# Shaping a nanobody against a MoaD/ThiS family protein

A phenylalanine on a helix is the landmark of this site on a MoaD/ThiS family protein from Chloroflexota. Beside it lie an acidic loop and hydrophobic strand residues, with a group of arginines further along.

Target sequence: MPTLRIPTHLRSHTEEQREVRVSGDTVAKILADFATRYPAVRPHVFDENGELRPFVNLFLNDEDVRFLQGTETHVNEDDRLMLLSTVAGG

Starting nanobody (VHH): QVQLVESGGGVVQAGGSLRLSCAASGSTSRILIMAWYRQAPGNVRRLVAAISRSGTSSNYEDSVRGRFTISRDNAENTVSLQMNSLKPEDTAIYYCNVHVVDEDTDEYSQSWGQGTQVTVSS

Folding the sequences together gives this model.
Amino acid sequence: MPTLRIPTHLRSHTEEQREVRVSGDTVAKILADFATRYPAVRPHVFDENGELRPFVNLFLNDEDVRFLQGTETHVNEDDRLMLLSTVAGG
Amino acid sequence: QVQLVESGGGVVQAGGSLRLSCAASGSTSRILIMAWYRQAPGNVRRLVAAISRSGTSSNYEDSVRGRFTISRDNAENTVSLQMNSLKPEDTAIYYCNVHVVDEDTDEYSQSWGQGTQVTVSS
Repeated sequence: MPTLRIPTHLRSHTEEQREVRVSGDTVAKILADFATRYPAVRPHVFDENGELRPFVNLFLNDEDVRFLQGTETHVNEDDRLMLLSTVAGG
Repeated sequence: QVQLVESGGGVVQAGGSLRLSCAASGSTSRILIMAWYRQAPGNVRRLVAAISRSGTSSNYEDSVRGRFTISRDNAENTVSLQMNSLKPEDTAIYYCNVHVVDEDTDEYSQSWGQGTQVTVSS
């Protein structure tokens, strides 16, 4: 099962887990599984159209999925995903 | 934290070339995305090009596509921008930018260089 690393400020919505196992062979399916199991994350992660919010980035093995095939990017069993929120930068 | 040192700016005639370079140092975090932004007088800072950690994927502002090439060297923690076929409208301060994640806290942040001036004369 691939894993999804959770940013600190969302962990209260994922039972205080730093990392969760997720199901799916595409990014879209992974995100759907994640949001189905933890519905309270939806307003923090997705906009009204169901797309990732601009401040939210998803990385697959340290590659931003927007550099790949976006939500259609293929996900393997050993893959590691990170959900990261941009904070104010310098 | 990450310190960024830009180089390679200057004055060049239209149609000419420049190569910008940016070295990242002092990082205890993982550098994910490296990018170049530019700010022309009276305008907001805008993305010029960004490159993924593996260096295999990159994107470009439409106006520079085909003329500029971004590259990175992870052994040296550097990002470069090869700028060819320069036009007067490319005149701007160019800023190096990196996206980093703290391996212990998963905090995601950006760092910026001080900028290097590029001036393209007609």

All structures here were predicted, and every outcome reflects a computed assessment of the interface rather than a measurement. Numbering runs sequentially along each chain instead of following an antibody scheme.

At the start, the nanobody's CDR1 loop lay over target Phe59 and Asp62, CDR2 met target Glu63 and Phe67, and CDR3 reached from target Leu84 to the arginines. A script chose the substitutions, and each variant was built on and compared with the template, the best design so far.

## 1. Ala50→Val, Ser57→Thr, Thr105→Ser

In CDR2, Ala50 grazed target Phe67, while Ser57 rested against it and hydrogen-bonded to its backbone. Thr105 in CDR3 made a backbone hydrogen bond to target Thr8. The combination was predicted to be neutral, and the template stayed.

Val50 leaned on Phe67, Thr57 kept its packing but lost the hydrogen bond, and Ser105 retained the Thr8 link. A small gain may have offset a small loss.

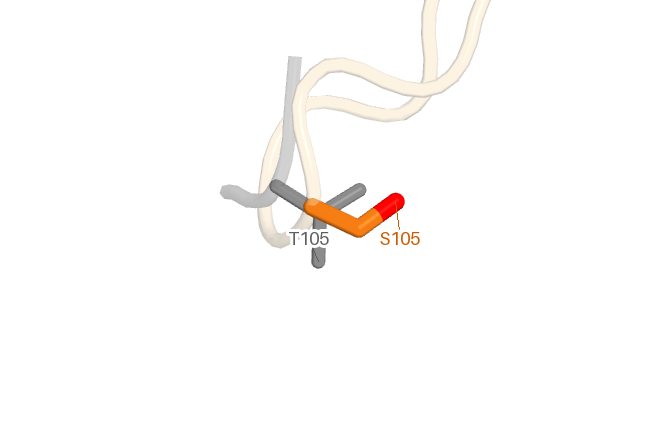
Thr105→Ser, with the old side chain in gray and the new in orange; target residues, blue in close-ups, are too distant to appear here. Each close-up shows one of several predicted models, with close polar atoms joined by dashes; some don't hold up in repeat predictions, and the text doesn't count them.

## 2. Glu103→Asp, Gln110→Glu

In CDR3, Glu103 made a backbone hydrogen bond to target Arg18, and Gln110 brushed target Thr86. Predicted affinity was lower, and the pair was dropped.

The nanobody could not be placed reliably, leaving no contacts to explain the decline or implicate either substitution.

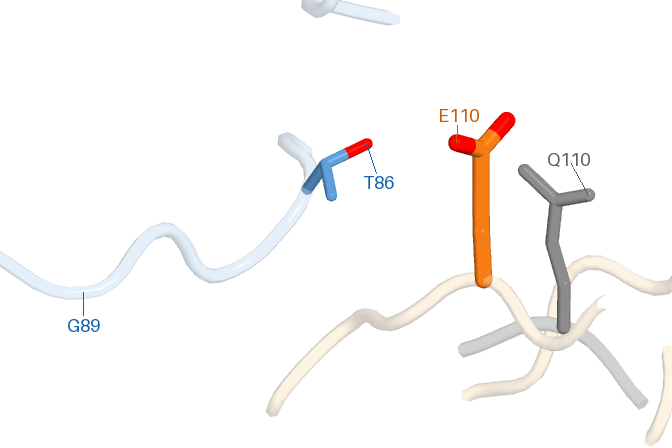
Gln110→Glu beside target Thr86 and Gly89.

## 3. Ile33→Val

Ile33 in CDR1 nestled against target Phe59, Asp64 and Phe67. Shortening it was predicted to weaken binding, so isoleucine stayed.

No dependable model of the complex emerged. Valine is one carbon smaller and may have filled the space by the aromatic rings less well.

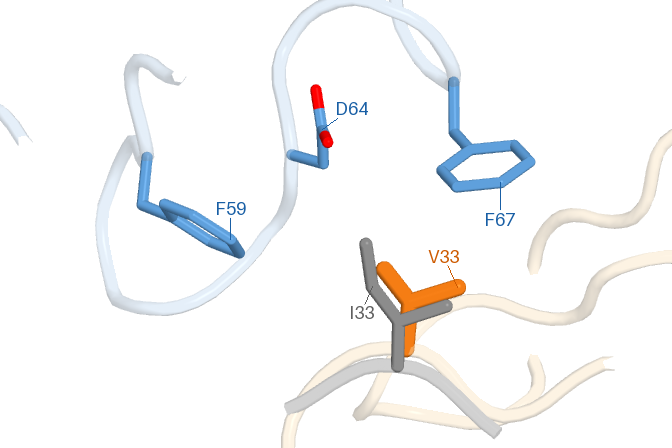
Ile33→Val with target Phe59, Asp64 and Phe67.

## 4. Arg53→Ser, Ser58→Ala, Gln110→Glu

Arg53 in CDR2 lay against target Asp62 and formed a salt bridge with it. Binder Ser58 and Gln110 only skimmed target Phe67 and Thr86, respectively. This variant was expected to be a stronger binder and became the template.

Ser53 hydrogen-bonded to the backbone of Asp62 and added a backbone hydrogen bond with target Glu63. Ala58 remained marginal, Glu110 settled against Thr86, and binder Tyr108 lost contact with target Asn57. A small polar residue may fit the acidic loop better than a long arginine, though the gain cannot be assigned to one substitution.

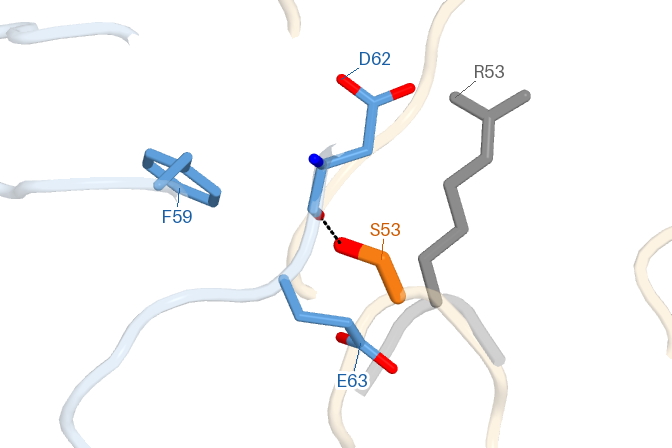
Arg53→Ser with target Phe59, Asp62 and Glu63.

## 5. Ser57→Tyr

Binder Ser57 sat against Phe67 on the target's helix. With tyrosine there, predicted affinity was higher, and the substitution was carried forward.

Tyr57 reached target Leu68 as well as Phe67, while binder Tyr108 regained target Asn57. The aromatic ring probably covered hydrophobic surface beyond serine's reach.

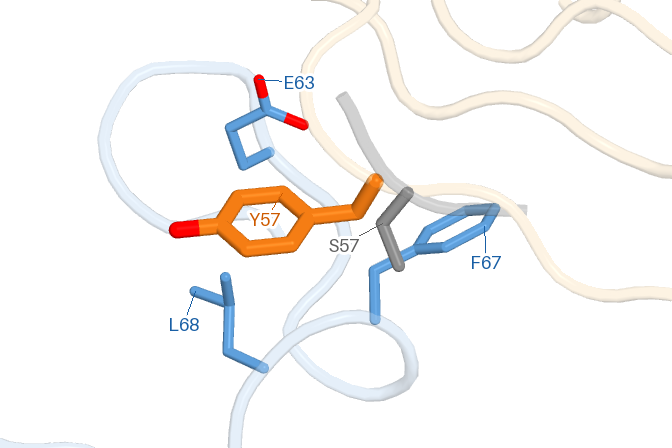
Ser57→Tyr near target Glu63, Phe67 and Leu68.

## 6. Leu32→Met, Tyr57→Thr, Glu103→Tyr

Leu32 in CDR1 contacted target Phe59 and Asp62. Binder Tyr57 covered target Phe67 and Leu68, and binder Glu103 now only grazed target Arg18. The set was predicted to be strongly deleterious and was discarded.

Its binding geometry was uncertain. Removing the ring at position 57 plausibly contributed, but either of the other substitutions could also have mattered.

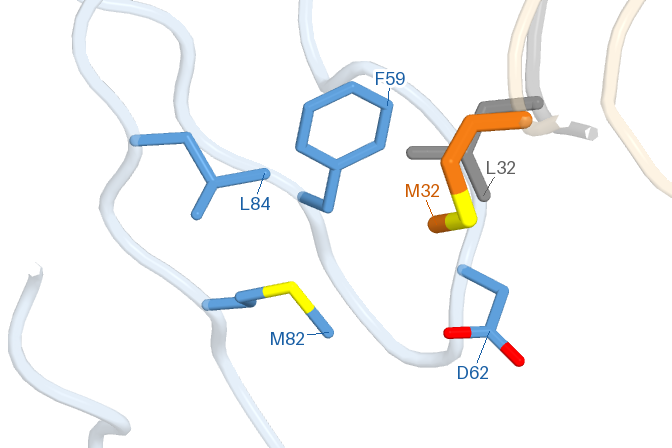
Leu32→Met among target Phe59, Asp62, Met82 and Leu84.

## 7. Thr28→Gly, Val100→Ala

Neither Thr28 in CDR1 nor Val100 in CDR3 touched the target consistently. Trimming both was predicted to strengthen binding, giving a new template.

The new residues also lacked steady contacts. Elsewhere, binder Arg30 packed against target Asp62, binder Glu103 recovered its backbone hydrogen bond to target Arg18, and binder Tyr108 left target Asn57. The effect was probably indirect, perhaps through how the loops settled.

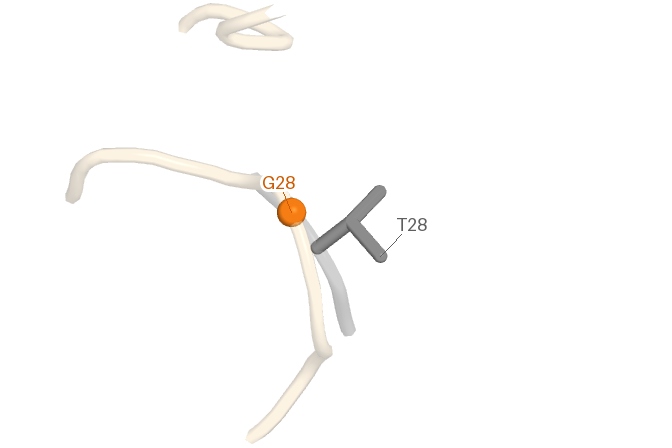
Thr28→Gly, with no target residue near enough to draw.

## 8. Ile31→Pro

Ile31 in CDR1 had no stable contact with the target. Predicted affinity was much lower with proline, which was not kept.

Pro31 made no stable contact either, and binder Tyr108 regained target Asn57, so the contacts do not explain the loss. Proline restricts the backbone and removes an amide hydrogen, which may have strained the loop.

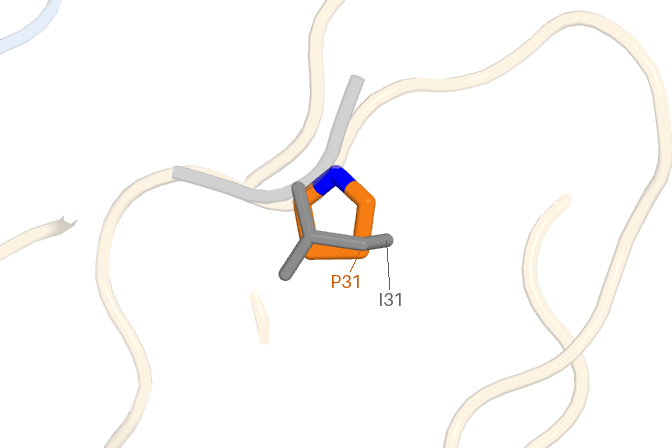
Ile31→Pro, with no target residue in drawing range.

## 9. Ile33→Val, His99→Asn, Glu103→Asp

Binder Ile33 touched target Phe59, Asp64 and Phe67. In CDR3, His99 had no regular target partner, and Glu103 held its backbone hydrogen bond to target Arg18. The variant was expected to be a far weaker binder and was set aside.

Val33 lost Asp64, Asn99 found no partner, and Asp103 scarcely reached Arg18. Binder Asp104 took up a backbone hydrogen bond to Arg18, and binder Val101 met target Met82. Given variant 3, valine is a likely contributor.

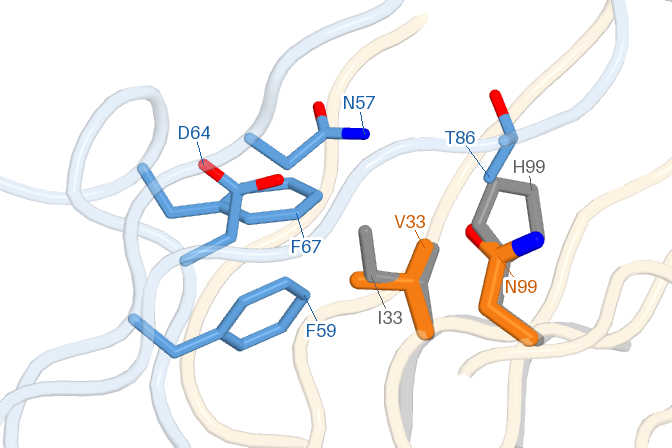
Ile33→Val and His99→Asn with target Asn57, Phe59, Asp64, Phe67 and Thr86.

## 10. Glu103→Thr, Tyr108→Glu

In CDR3, Glu103 had its backbone link to target Arg18, while Tyr108 spread across target Phe59, Leu84, Ser85 and Thr86. Replacing both was predicted to weaken binding greatly, so the template stood.

No reliable arrangement was found. Putting a carboxylate in place of a ring on this largely hydrophobic patch was probably costly, although that substitution was not tested alone.

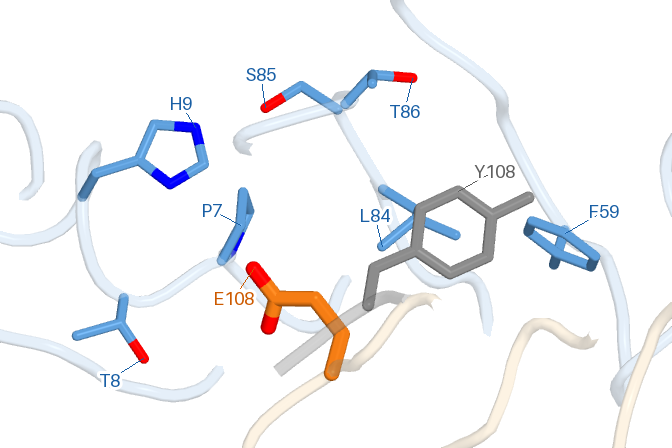
Tyr108→Glu with target residues including Phe59, Leu84, Ser85 and Thr86.

## 11. Arg30→Leu, Tyr57→Arg, Tyr108→Leu

Arg30 in CDR1 formed a salt bridge with target Asp62. Binder Tyr57 lay on target Phe67 and Leu68, and binder Tyr108 on the patch around target Leu84. Predicted affinity was far lower, and none of the substitutions was retained.

The complex was too uncertain to interpret. Giving up a charge pair and both rings may have loosened all three CDRs at once.

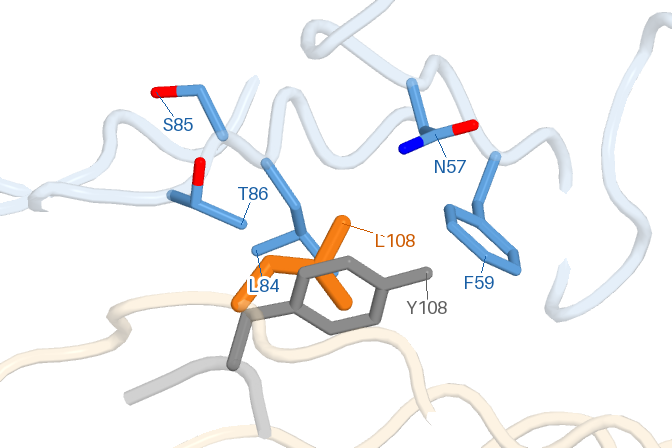
Tyr108→Leu with target Asn57, Phe59, Leu84, Ser85 and Thr86.

## 12. Ile33→Val

In the current template, Ile33 still spanned target Phe59, Asp64 and Phe67. Here valine alone was predicted to be strongly deleterious and was again rejected.

Val33 kept only Phe67. This suggests that isoleucine's extra carbon helps it bridge the target's strand, loop and helix.

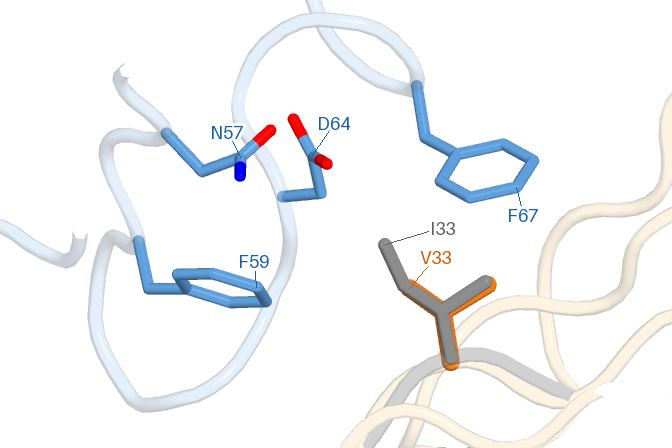
Ile33→Val with target Asn57, Phe59, Asp64 and Phe67.

## 13. Ile33→Met, Ile51→Leu, Ser52→Ile

Binder Ile33 occupied that same junction. In CDR2, Ile51 brushed target Phe67, while Ser52 hydrogen-bonded to target Glu63 and pressed against both Glu63 and Phe67. The resulting design was expected to be a much weaker binder and went no further.

Its position on the target was unresolved. Isoleucine cannot replace serine's hydroxyl, and flexible methionine may fit the junction poorly, but the effects cannot be separated.

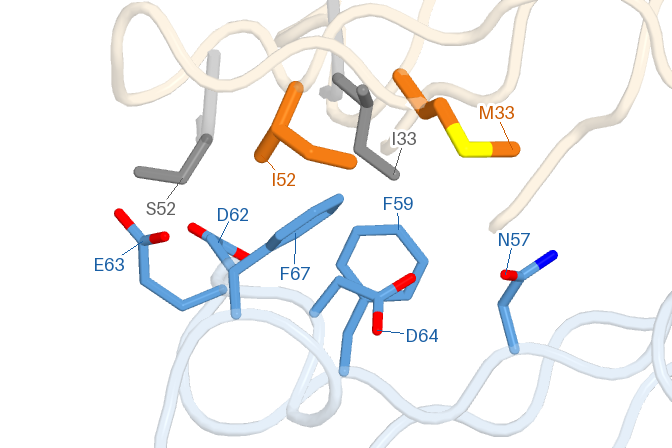
Ile33→Met and Ser52→Ile with target residues including Phe59, Glu63, Asp64 and Phe67.

## 14. Asn59→Gly

Asn59 in CDR2 rested on target Phe67. Removing its side chain was predicted to weaken binding sharply, so asparagine remained.

There was no trustworthy complex to inspect. Glycine may have both uncovered part of Phe67 and made the binder's backbone too flexible.

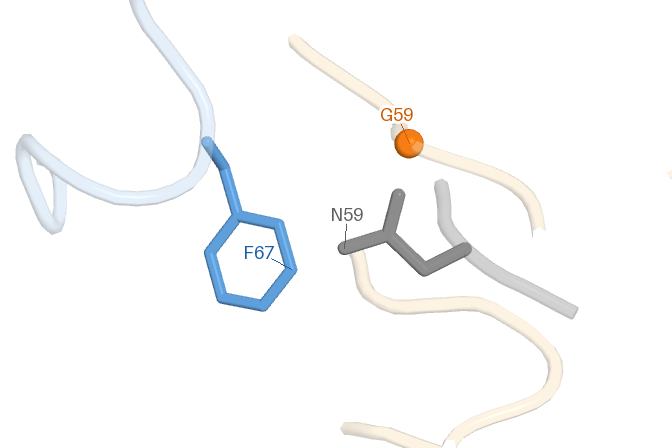
Asn59→Gly beside target Phe67.

## 15. Ile51→Leu, Asp106→Ser

Binder Ile51 lightly touched target Phe67. Asp106 in CDR3 lay against target Arg5 and formed salt bridges with target Arg5, Arg11 and Arg18. Predicted affinity was much lower, leaving the template unchanged.

The nanobody's placement was doubtful. Neutral serine cannot balance the clustered positive charges, which seems the likeliest cause, though Leu51 also appeared in variant 13 and may share responsibility.

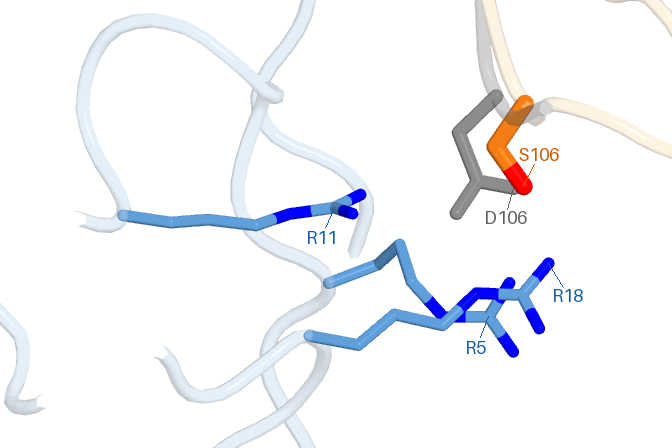
Asp106→Ser, laid onto the earlier design's pose, with target Arg5, Arg11 and Arg18.

## 16. Glu103→Asp, Ser109→Ile

In CDR3, Glu103 made its backbone hydrogen bond to target Arg18, and Ser109 had no lasting target contact. The pair was predicted to be neutral and was not adopted.

Asp103 preserved the bond, and Ile109 gained no steady partner. Binder Val101 and Tyr108 picked up target Met82 and Asn57, respectively. A backbone interaction may tolerate a shorter side chain in some settings, although Asp103 also featured in variants 2 and 9, both predicted to bind more weakly.

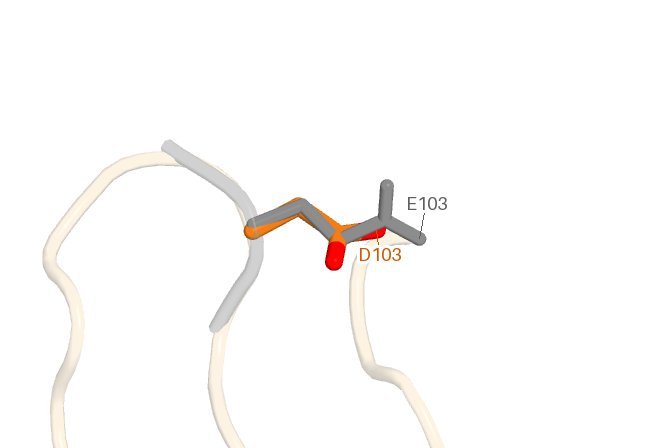
Glu103→Asp, with no target residue close enough to show.

## The final design

Variant 7 was the best overall, carrying Thr28→Gly, Arg53→Ser, Ser57→Tyr, Ser58→Ala, Val100→Ala and Gln110→Glu. Its predicted affinity was far higher than the starting nanobody's, and its interface was modelled with moderate confidence.

Final sequence: QVQLVESGGGVVQAGGSLRLSCAASGSGSRILIMAWYRQAPGNVRRLVAAISSSGTYANYEDSVRGRFTISRDNAENTVSLQMNSLKPEDTAIYYCNVHAVDEDTDEYSESWGQGTQVTVSS

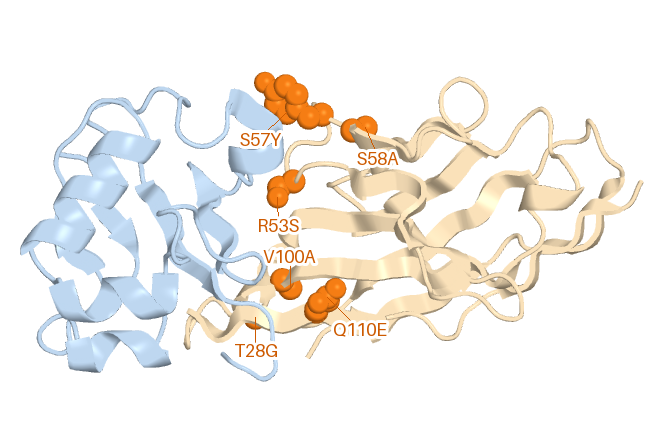
The final complex, with the target pale blue, the binder pale orange and side chains that differ from the start as orange spheres.

## What this target wants from a binder

The predictions favor close packing around target Phe59 and Phe67. The clearest evidence supports binder Ile33 bridging both rings, aromatic Tyr57 extending to target Leu68, and Asn59 resting on Phe67. Binder Leu32, Val101 and Tyr108 add hydrophobic cover across target Phe59 and Leu84.

At the acidic loop, the models favor positive binder Arg30 opposite target Asp62, with small hydrogen-bonding serines at binder positions 52 to 54 around target Glu63. The target's arginines appear best matched by a negative charge at binder position 106. These preferences, like that for a ring at 108, rest on modelled contacts and combined substitutions, so they are less certain.

On the binder, the predictions argue against valine at 33, proline at 31 and glycine at 59. More tentatively, they discourage losing the interface tyrosines or the charge pairs, or putting a bulky hydrophobic residue at 52.